A nanobody against a polyketide cyclase/dehydrase from Thermobispora bispora

The surface this nanobody covers combines a helical stretch, which presents both hydrophobic and charged side chains, with neighbouring loops and parts of several strands. The target is a polyketide cyclase/dehydrase from Thermobispora bispora, or possibly one domain of it. All structures and binding effects described here are computed, not measured.

Target sequence: MTEFERSRRMAAPAERVFEEACDVSHLENWIPRELHVREERAPVVSVHDDFTGEDTLAQIRTEPERLRMEWGTPGNGAYHGWLQVASVDDGNSDVTVHLSFGDEAHTPPAEVVESIMMYSLDRLAQRVGRAA

Starting nanobody: QVQLQESGGGLVQAGGSLRLSCAASGQTEKASIFGWFRQAPGKEREFVALIFWYGDPPYYADSVQGRFTISRDNAETTVYLQMNSLKPEDTAVYYCAALGVFIHGGHFFYEYWGQGTQVTVSS

A model of the two together, with the target as the first chain:
């Protein structure tokens, strides 16, 4: 099992950051552009990937009181992730993202995974820092 | 079937410049992320730069920040790496990659790699 974890400071209150990160209708604002997410029935969403042309069902679970979201494969644990928001002080918070790739999964090179994680967190930071 | 083709490598003296190109075809034309990576003899492959479809700011490795510029021609699906102020430490095979990130279960990262182009910087 290969795991990656990255954190980013956000210039916004934790509840604001969690709402932007974890509302299904806002996911396209910071996840890769070829992915289009639609809610089917909680916790199930459908994901269309423009690159492969495939539609896939996935699970996304949120715990708003804990400011936490988890997602991934149900079966063999080939892919799993979570996002956690923590308040730092008045007006600042930290977002941590964790990704797990099971032993049977294709694991991309570490530098690819880490760069994409930081890019996605930076997009989220831009969204919440500009929020009207 | 070739989906990514690098070109532009060669021999250059320290302080010189080179421009690498990566032509995408087929499935890779639609990739949301393109990257350049490099591998020197006896070392692990390392990240150089990423560029994103929507023109968000690129990300660079610390070792090349300010010297290298990644750019993309969306009309021709070509990605470029402009390398200035080259140092002997930049000597490596440079690889272009077309990348995607999947957030949900059942699917993995997908990646396509070119064959690489040699860059040699002499002192």
């Amino acid at each position: 099992m290969t795991e990656f974890e990255r954190s980013r400071r956000m210039a916004a209150p934790a509840e604001r950051v969690f709402e932007e990160a974890c509302d299904v209708s806002h996911l396209e604002n910071w996840i890769p552009r070829e992915l289009h997410v639609r809610e089917e029935r909680a916790p199930v969403v459908s994901v269309h990937d423009d690159f492969t042309g495939e539609d896939t069902l996935a699970q996304i679970r949120t715990e708003p009181e804990r400011l936490r979201m988890e997602w991934g494969t149900p079966g063999n644990g080939a892919y799993h992730g979570w996002l956690q928001v923590a308040s730092v002080d008045d007006g600042n918070s930290d977002v941590t993202v964790h990704l797990s790739f099971g032993d049977e999964a294709h694991t991309p090179p570490a530098e690819v995974v880490e760069s994409i994680m930081m890019y996605s967190l930076d997009r989220l930071a831009q969204r919440v820092g500009r929020a009207a | 079937q070739v989906q990514l083709q690098e070109s532009g490598g060669g021999l250059v003296q320290a302080g010189g410049s080179l421009r690498l190109s990566c032509a995408a075809s087929g499935q890779t034309e639609k990739a949301s992320i393109f990257g350049w990576f490099r591998q020197a003899p006896g070392k692990e492959r390392e990240f150089v730069a990423l560029i994103f479809w929507y023109g968000d700011p690129p990300y660079y490795a610390d070792s090349v920040q300010g010297r290298f510029t990644i750019s993309r021609d969306n009309a021709e699906t070509t990605v470029y790496l402009q390398m200035n102020s080259l140092k002997p430490e930049d000597t490596a095979v440079y690889y272009c990659a077309a990348l995607g990130v999947f957030i949900h279960g059942g699917h993995f990262f997908y990646e396509y790699w070119g064959q690489g182009t040699q860059v040699t910087v002499s002192s």

Residues are numbered sequentially along each chain, not by an antibody scheme. In the starting model, the binder's framework and CDR2 lie along the target's helical stretch from Glu111 to Arg123. CDR1 and CDR3 meet the target's loop residues Glu34 and Phe51, and CDR3 also reaches the loop around His106. Each mutant is made from the working design, the best so far, and is compared with it.

Mutant 1. With Leu50Ser applied, binding to the target is presumably reduced. The binder's Leu50, in CDR2, rests against Ser115 of the target helix. The serine mutant yields no reliable docked arrangement, so its contacts cannot be read. A small polar side chain probably leaves unfilled the space that leucine occupies against the helix. Leucine stays.

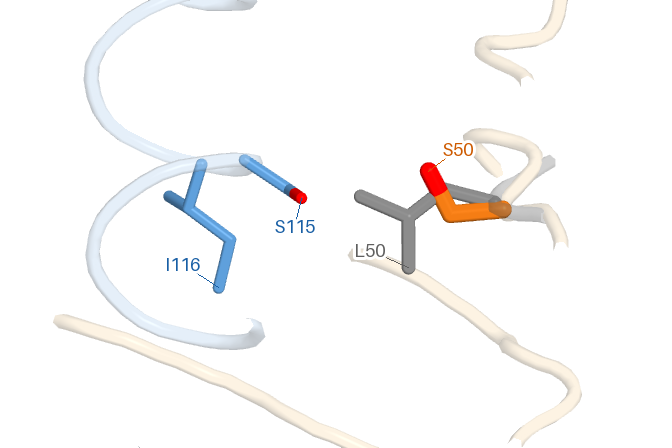
Leu50Ser, laid onto the earlier design's pose near target Ser115 and Ile116, with the old side chain gray, the new one orange and the target's residues blue. The close-ups each come from a single predicted structure, whose polar contacts are dashed; the text goes by what most predictions agree on, which may be fewer bonds.

Mutant 2. The predicted summary for Tyr112Leu: a neutral change. The binder's Tyr112, in CDR3, lies against target Phe51, whereas leucine makes no lasting contact. Meanwhile, in CDR1, Lys30 picks up Phe51 and Ser32 settles against target Glu34. These gains may offset the lost aromatic pairing. The working design keeps its tyrosine.

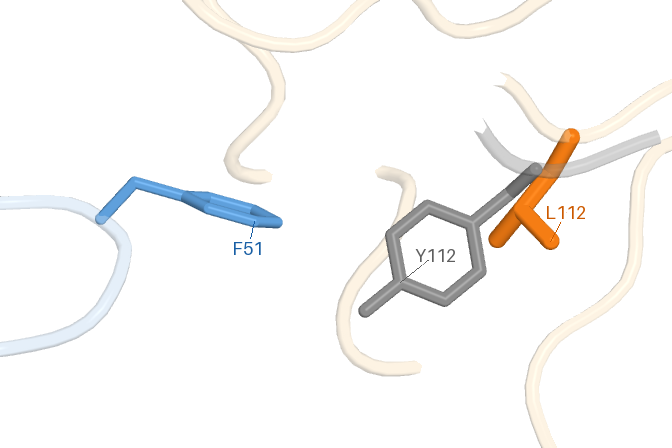
Tyr112Leu beside target Phe51.

Mutant 3. When Tyr59Phe is introduced, the modelled complex is weaker. The binder's Tyr59, in CDR2, leans on Tyr119 and Asp122 of the target helix and hydrogen-bonds to Asp122. With phenylalanine, the binder's placement becomes uncertain. Since only the hydroxyl is removed, its bond to the carboxylate appears to help anchor this end of the interface. The change is dropped.

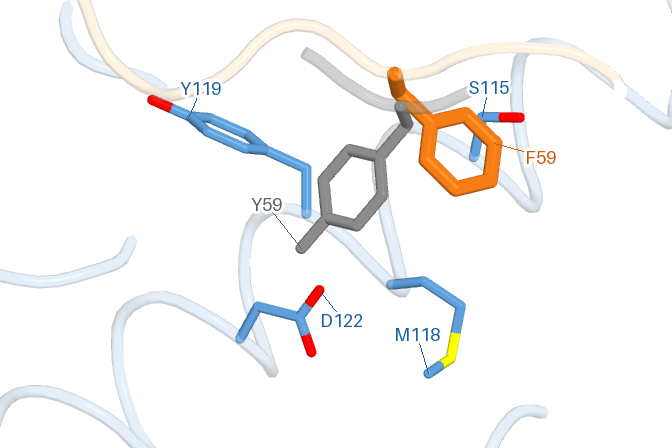
Tyr59Phe with target Ser115, Met118, Tyr119 and Asp122.

Mutant 4. With Val101Ile applied, binding is expected to be enhanced. Valine at this CDR3 position touches target Ile116. Isoleucine, one carbon larger, keeps that contact and extends to target Pro32 and Leu35. The binder also shifts, bringing its Lys30 onto target Phe51 and its Ile103 onto target Val47 and Thr56. Better filling of a hydrophobic patch is a plausible cause, though the repositioning may contribute. This mutant becomes the working design.

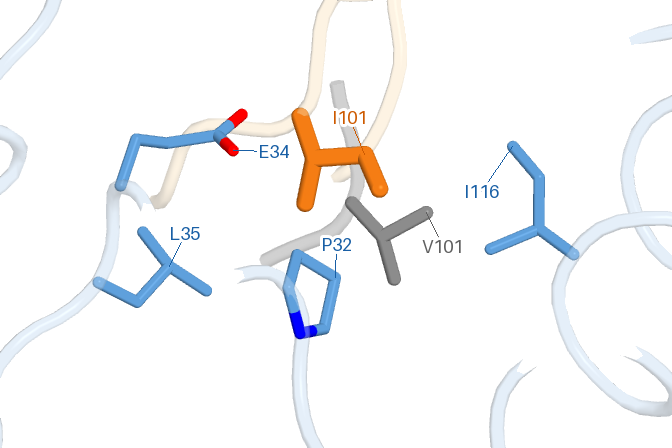
Val101Ile among target Pro32, Glu34, Leu35 and Ile116.

Mutant 5. Summary for Glu111Phe: a predicted setback. The binder's Glu111, in CDR3, hydrogen-bonds to target His106 and lies against target Pro108 and Pro109. Phenylalanine cannot form that bond, and sits on target Pro109 and Val112 instead. The binder's Ile33 gains target Ile116, but Lys30 leaves target Phe51 and Ile103 leaves target Val47. In this setting, the new nonpolar contacts seem not to repay the losses, and the mutant is set aside.

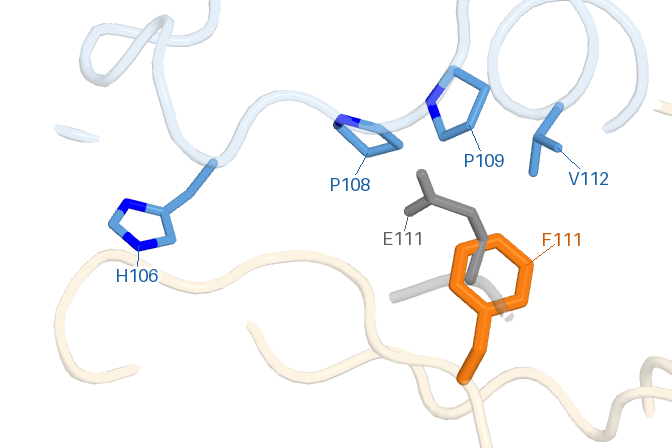
Glu111Phe with target His106, Pro108, Pro109 and Val112.

Mutant 6. When Phe102Tyr/Ile103Leu/Glu111Phe is introduced, the predicted complex is tighter. Within CDR3, Tyr102 gives up the contact that phenylalanine made with target Thr52, while Leu103 keeps target Val47 and Thr56 and adds Tyr79. Phe111 now covers target Pro108 as well as Pro109 and Val112. Target His106 loses its bond to the binder's glutamate but finds a new partner in the binder's His107, and framework Trp113 meets target Pro109.

Because Glu111Phe alone is unfavourable, one or both of its companions must turn the result around, perhaps by letting CDR3 settle differently. Their shares cannot be separated. All three changes are carried forward.

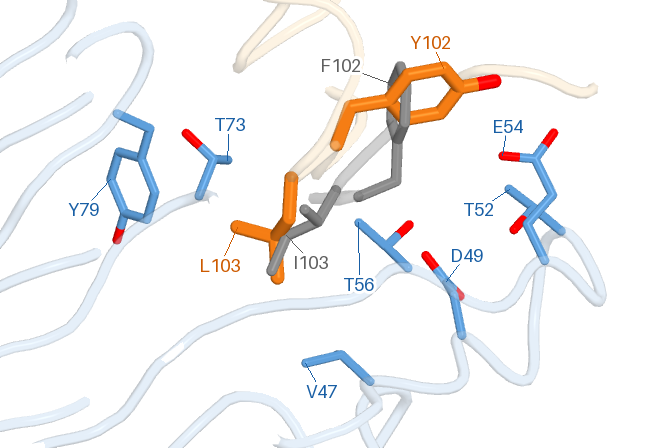
Ile103Leu and Phe102Tyr with target Val47, Asp49, Thr52, Glu54, Thr56, Thr73 and Tyr79.

Mutant 7. With Tyr54Gly/Gly55Lys applied, binding is presumably enhanced. The binder's Tyr54, in CDR2, lies against target Glu34 and Asp50. Glycine abandons these contacts, and position 55 has no stable partner as either glycine or lysine. The one gain is in CDR3, where Phe109 reaches target Thr107, so the contacts do little to explain the result. A more accommodating loop, or a positive charge near an acidic surface, could help. Both changes enter the working design.

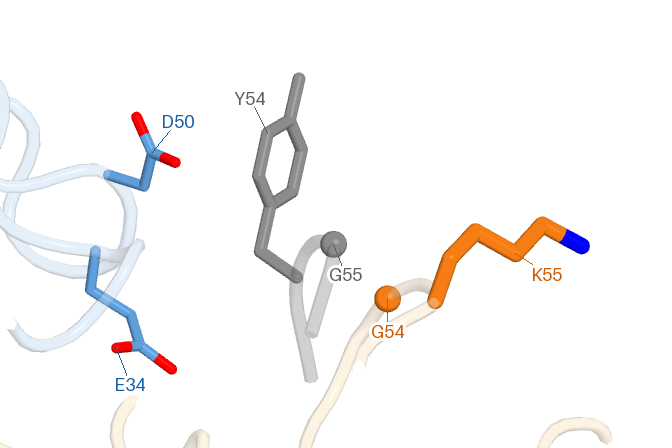
Tyr54Gly/Gly55Lys near target Glu34 and Asp50.

Mutant 8. Summary for Ile33Val: a large setback in predicted binding. The binder's Ile33, in CDR1, touches target Ile116, and the shorter valine does not. CDR3 suffers too: Leu103 loses its packing and backbone hydrogen bond with target Thr56, and His107 its bond to target Asp103. Such distant losses suggest that isoleucine helps support the binder's loops as well as touching the target. It is retained.

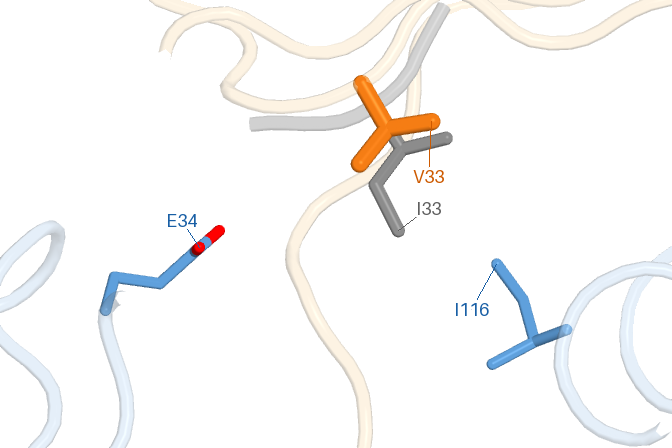
Ile33Val near target Glu34 and Ile116.

Mutant 9. When Phe52Tyr/Tyr59Ser/Leu99Tyr is introduced, the computed complex is weaker. In CDR2, Tyr52 keeps target Tyr119 and adds Arg33. In CDR3, Tyr99 keeps target Ile116, adds Val112 and hydrogen-bonds to Ser115. Ser59, however, holds only target Tyr119, surrendering Met118 and the bond to Asp122. Elsewhere, backbone hydrogen bonds form from the binder's Pro57 and Ile101 to target Tyr119 and Glu34, while its His107 and Phe109 release target Asp103 and Thr107.

Position 59 is a reasonable suspect in light of mutant 3, since serine has a hydroxyl but lacks tyrosine's reach. No single change can be blamed with certainty, and none is kept.

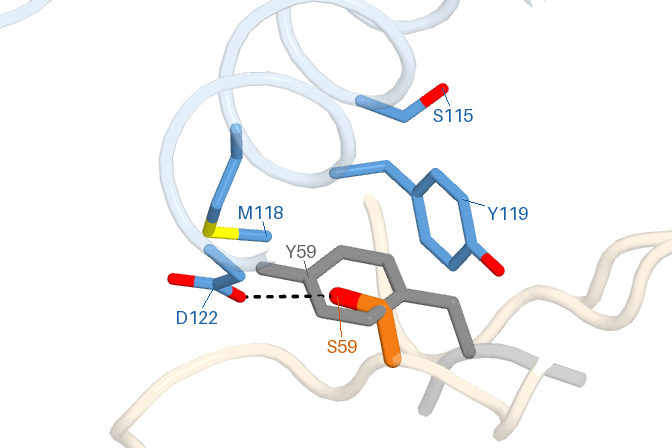
Tyr59Ser with target Ser115, Met118, Tyr119 and Asp122.

Mutant 10. With Gly100Ser applied, binding is expected to be reduced. Glycine at this CDR3 position has no persistent contact, whereas serine hydrogen-bonds to target Asp49 and touches Phe51. The binder moves, however. It makes some fresh contacts, but the framework loses those of Phe37 with target Glu111 and Phe47 with target Ser115, along with the salt bridge from Arg45 to target Glu111. The local bond apparently comes at the expense of the framework's seat on the helix. Glycine remains.

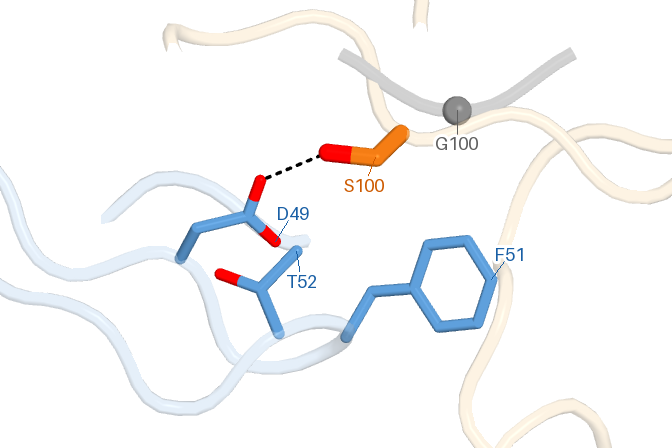
Gly100Ser with target Asp49, Phe51 and Thr52.

Mutant 11. The predicted summary for Ile33Val/Gly105Gln: a setback. The binder's Val33 again falls short of target Ile116, and its Phe109 loses target Thr107. Position 105, in CDR3, stays clear of the target with either residue. The decline is smaller than with Ile33Val alone, so glutamine may soften it, although no contact of its own shows how. The working design is unchanged.

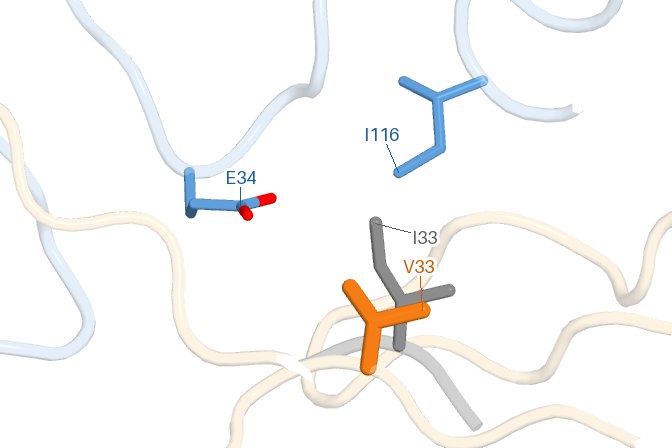
Ile33Val, one change of the pair, near target Glu34 and Ile116.

Mutant 12. When Ile33Leu/Phe52Thr is introduced, the modelled complex is far weaker. The binder's Ile33 and Phe52 ordinarily meet the target helix at Ile116 and Tyr119, respectively, but the mutant cannot be placed with any assurance. Leucine preserves volume while moving the branch point, and threonine removes an aromatic face. Either could spoil the fit, and both are discarded.

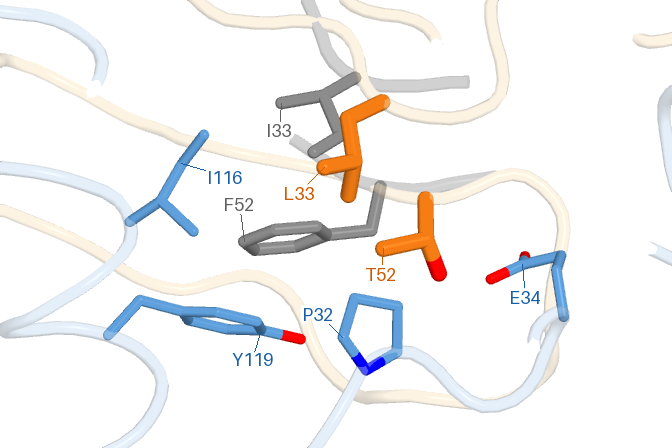
Ile33Leu/Phe52Thr with target Pro32, Glu34, Ile116 and Tyr119.

Mutant 13. With Asp56Trp applied, binding is presumably much reduced. The binder's Asp56, in CDR2, sits against target Arg33 and Tyr119 and forms a salt bridge with the arginine. No dependable binding mode emerges for tryptophan. A large neutral ring is probably a poor substitute for a compact carboxylate at this positively charged spot. Aspartate is kept.

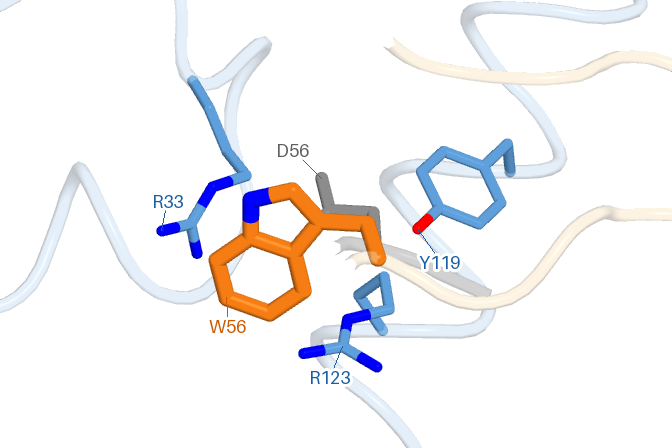
Asp56Trp, laid onto the earlier design's pose, with target Arg33, Tyr119 and Arg123.

Mutant 14. Summary for Phe109Gly: a predicted improvement. The binder's Phe109, in CDR3, contacts target Phe101, Thr107 and Pro108, and glycine relinquishes them all. The binder's Leu50 gains target Ile116, and its Trp53 gains target Glu34 and Asp50. Against this, Ser32 stops packing against target Glu34, Ile33 leaves target Ile116, and Asp56 loses its salt bridge to target Arg33. This exchange does not clearly account for the benefit; removing the ring may let CDR3 relax and CDR2 sit more closely. The mutant becomes the working design.

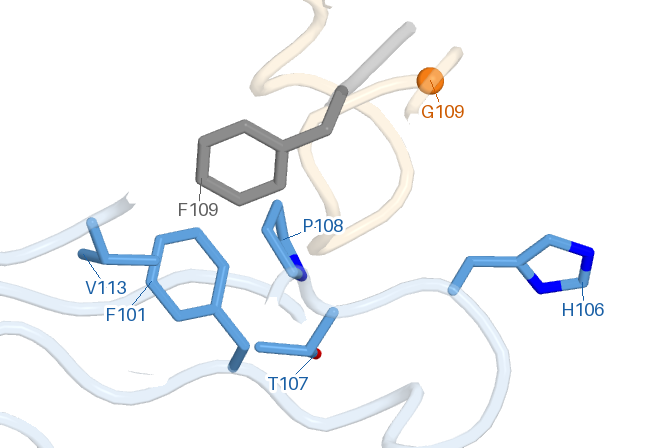
Phe109Gly with target Phe101, His106, Thr107, Pro108 and Val113.

Mutant 15. When Thr28Ile is introduced, the predicted complex is far weaker. The binder's Thr28, in CDR1, only grazes target Phe51, while isoleucine lies properly against it. The binder shifts, with Trp53 losing target Glu34 and Phe51, and Asp56 losing target Pro32. A hydrophobic gain at the edge seems to draw CDR2 off its site. Threonine stays.

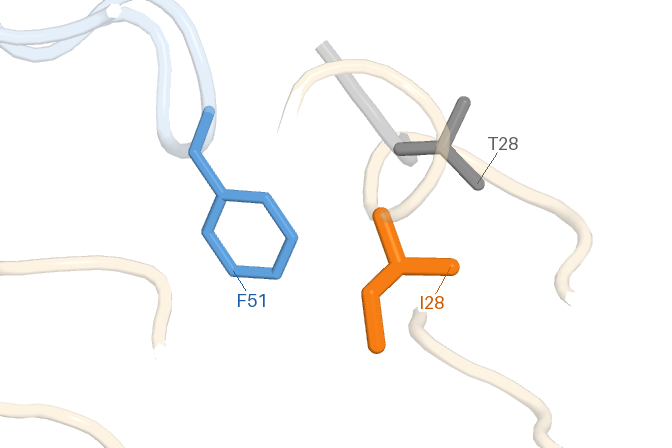
Thr28Ile beside target Phe51, with the old binder laid onto the new pose.

The best design overall is mutant 14, which carries Tyr54Gly/Gly55Lys/Val101Ile/Phe102Tyr/Ile103Leu/Phe109Gly/Glu111Phe. It is predicted to bind far better than the starting nanobody, and its interface is modelled with confidence.

Final nanobody: QVQLQESGGGLVQAGGSLRLSCAASGQTEKASIFGWFRQAPGKEREFVALIFWGKDPPYYADSVQGRFTISRDNAETTVYLQMNSLKPEDTAVYYCAALGIYLHGGHFGYFYWGQGTQVTVSS

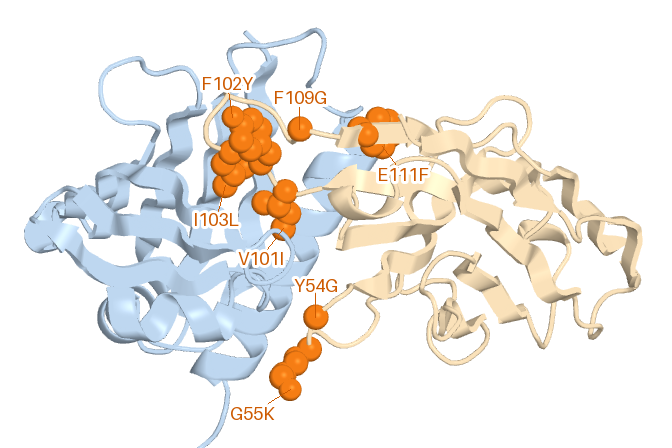
The whole final complex, with the target pale blue, the binder pale orange and the side chains that differ from the start shown as orange spheres.

Along the target helix, the predictions favour nonpolar cover with well-placed polar anchors. The binder's Phe37, Phe47, Leu50, Phe52 and Leu99 supply the cover, and its Arg45 pairs with target Glu111. Position 59 is best served by tyrosine, which spans target Met118 and Tyr119 and bonds to Asp122. Position 56 suits a small acid, which in the final model hydrogen-bonds to target Tyr119 and the Arg33 backbone and pairs with Arg123.

On the loops and strands, the models favour hydrophobic side chains that fit. The binder's Ile101 meets target Pro32 and Leu35, its Trp53 lies over target Glu34, Asp50 and Phe51, and its Phe108 meets target Phe101, Pro108 and Val113. Phe111 suits target Pro108, Pro109 and Val112, but is favoured only in the company of Tyr102 and Leu103. Binder position 33 prefers isoleucine even though it ends without a direct contact, and glycine does well at 100, at 109 and, alongside Lys55, at 54.

The predictions argue against shortening the binder's side chains at 33 and 50, removing the hydroxyl at 59, or putting a bulky neutral ring at 56. They also disfavour reaching for target Phe51 from positions 28 or 100, where a new local contact comes with a shift of the whole binder and the loss of established ones.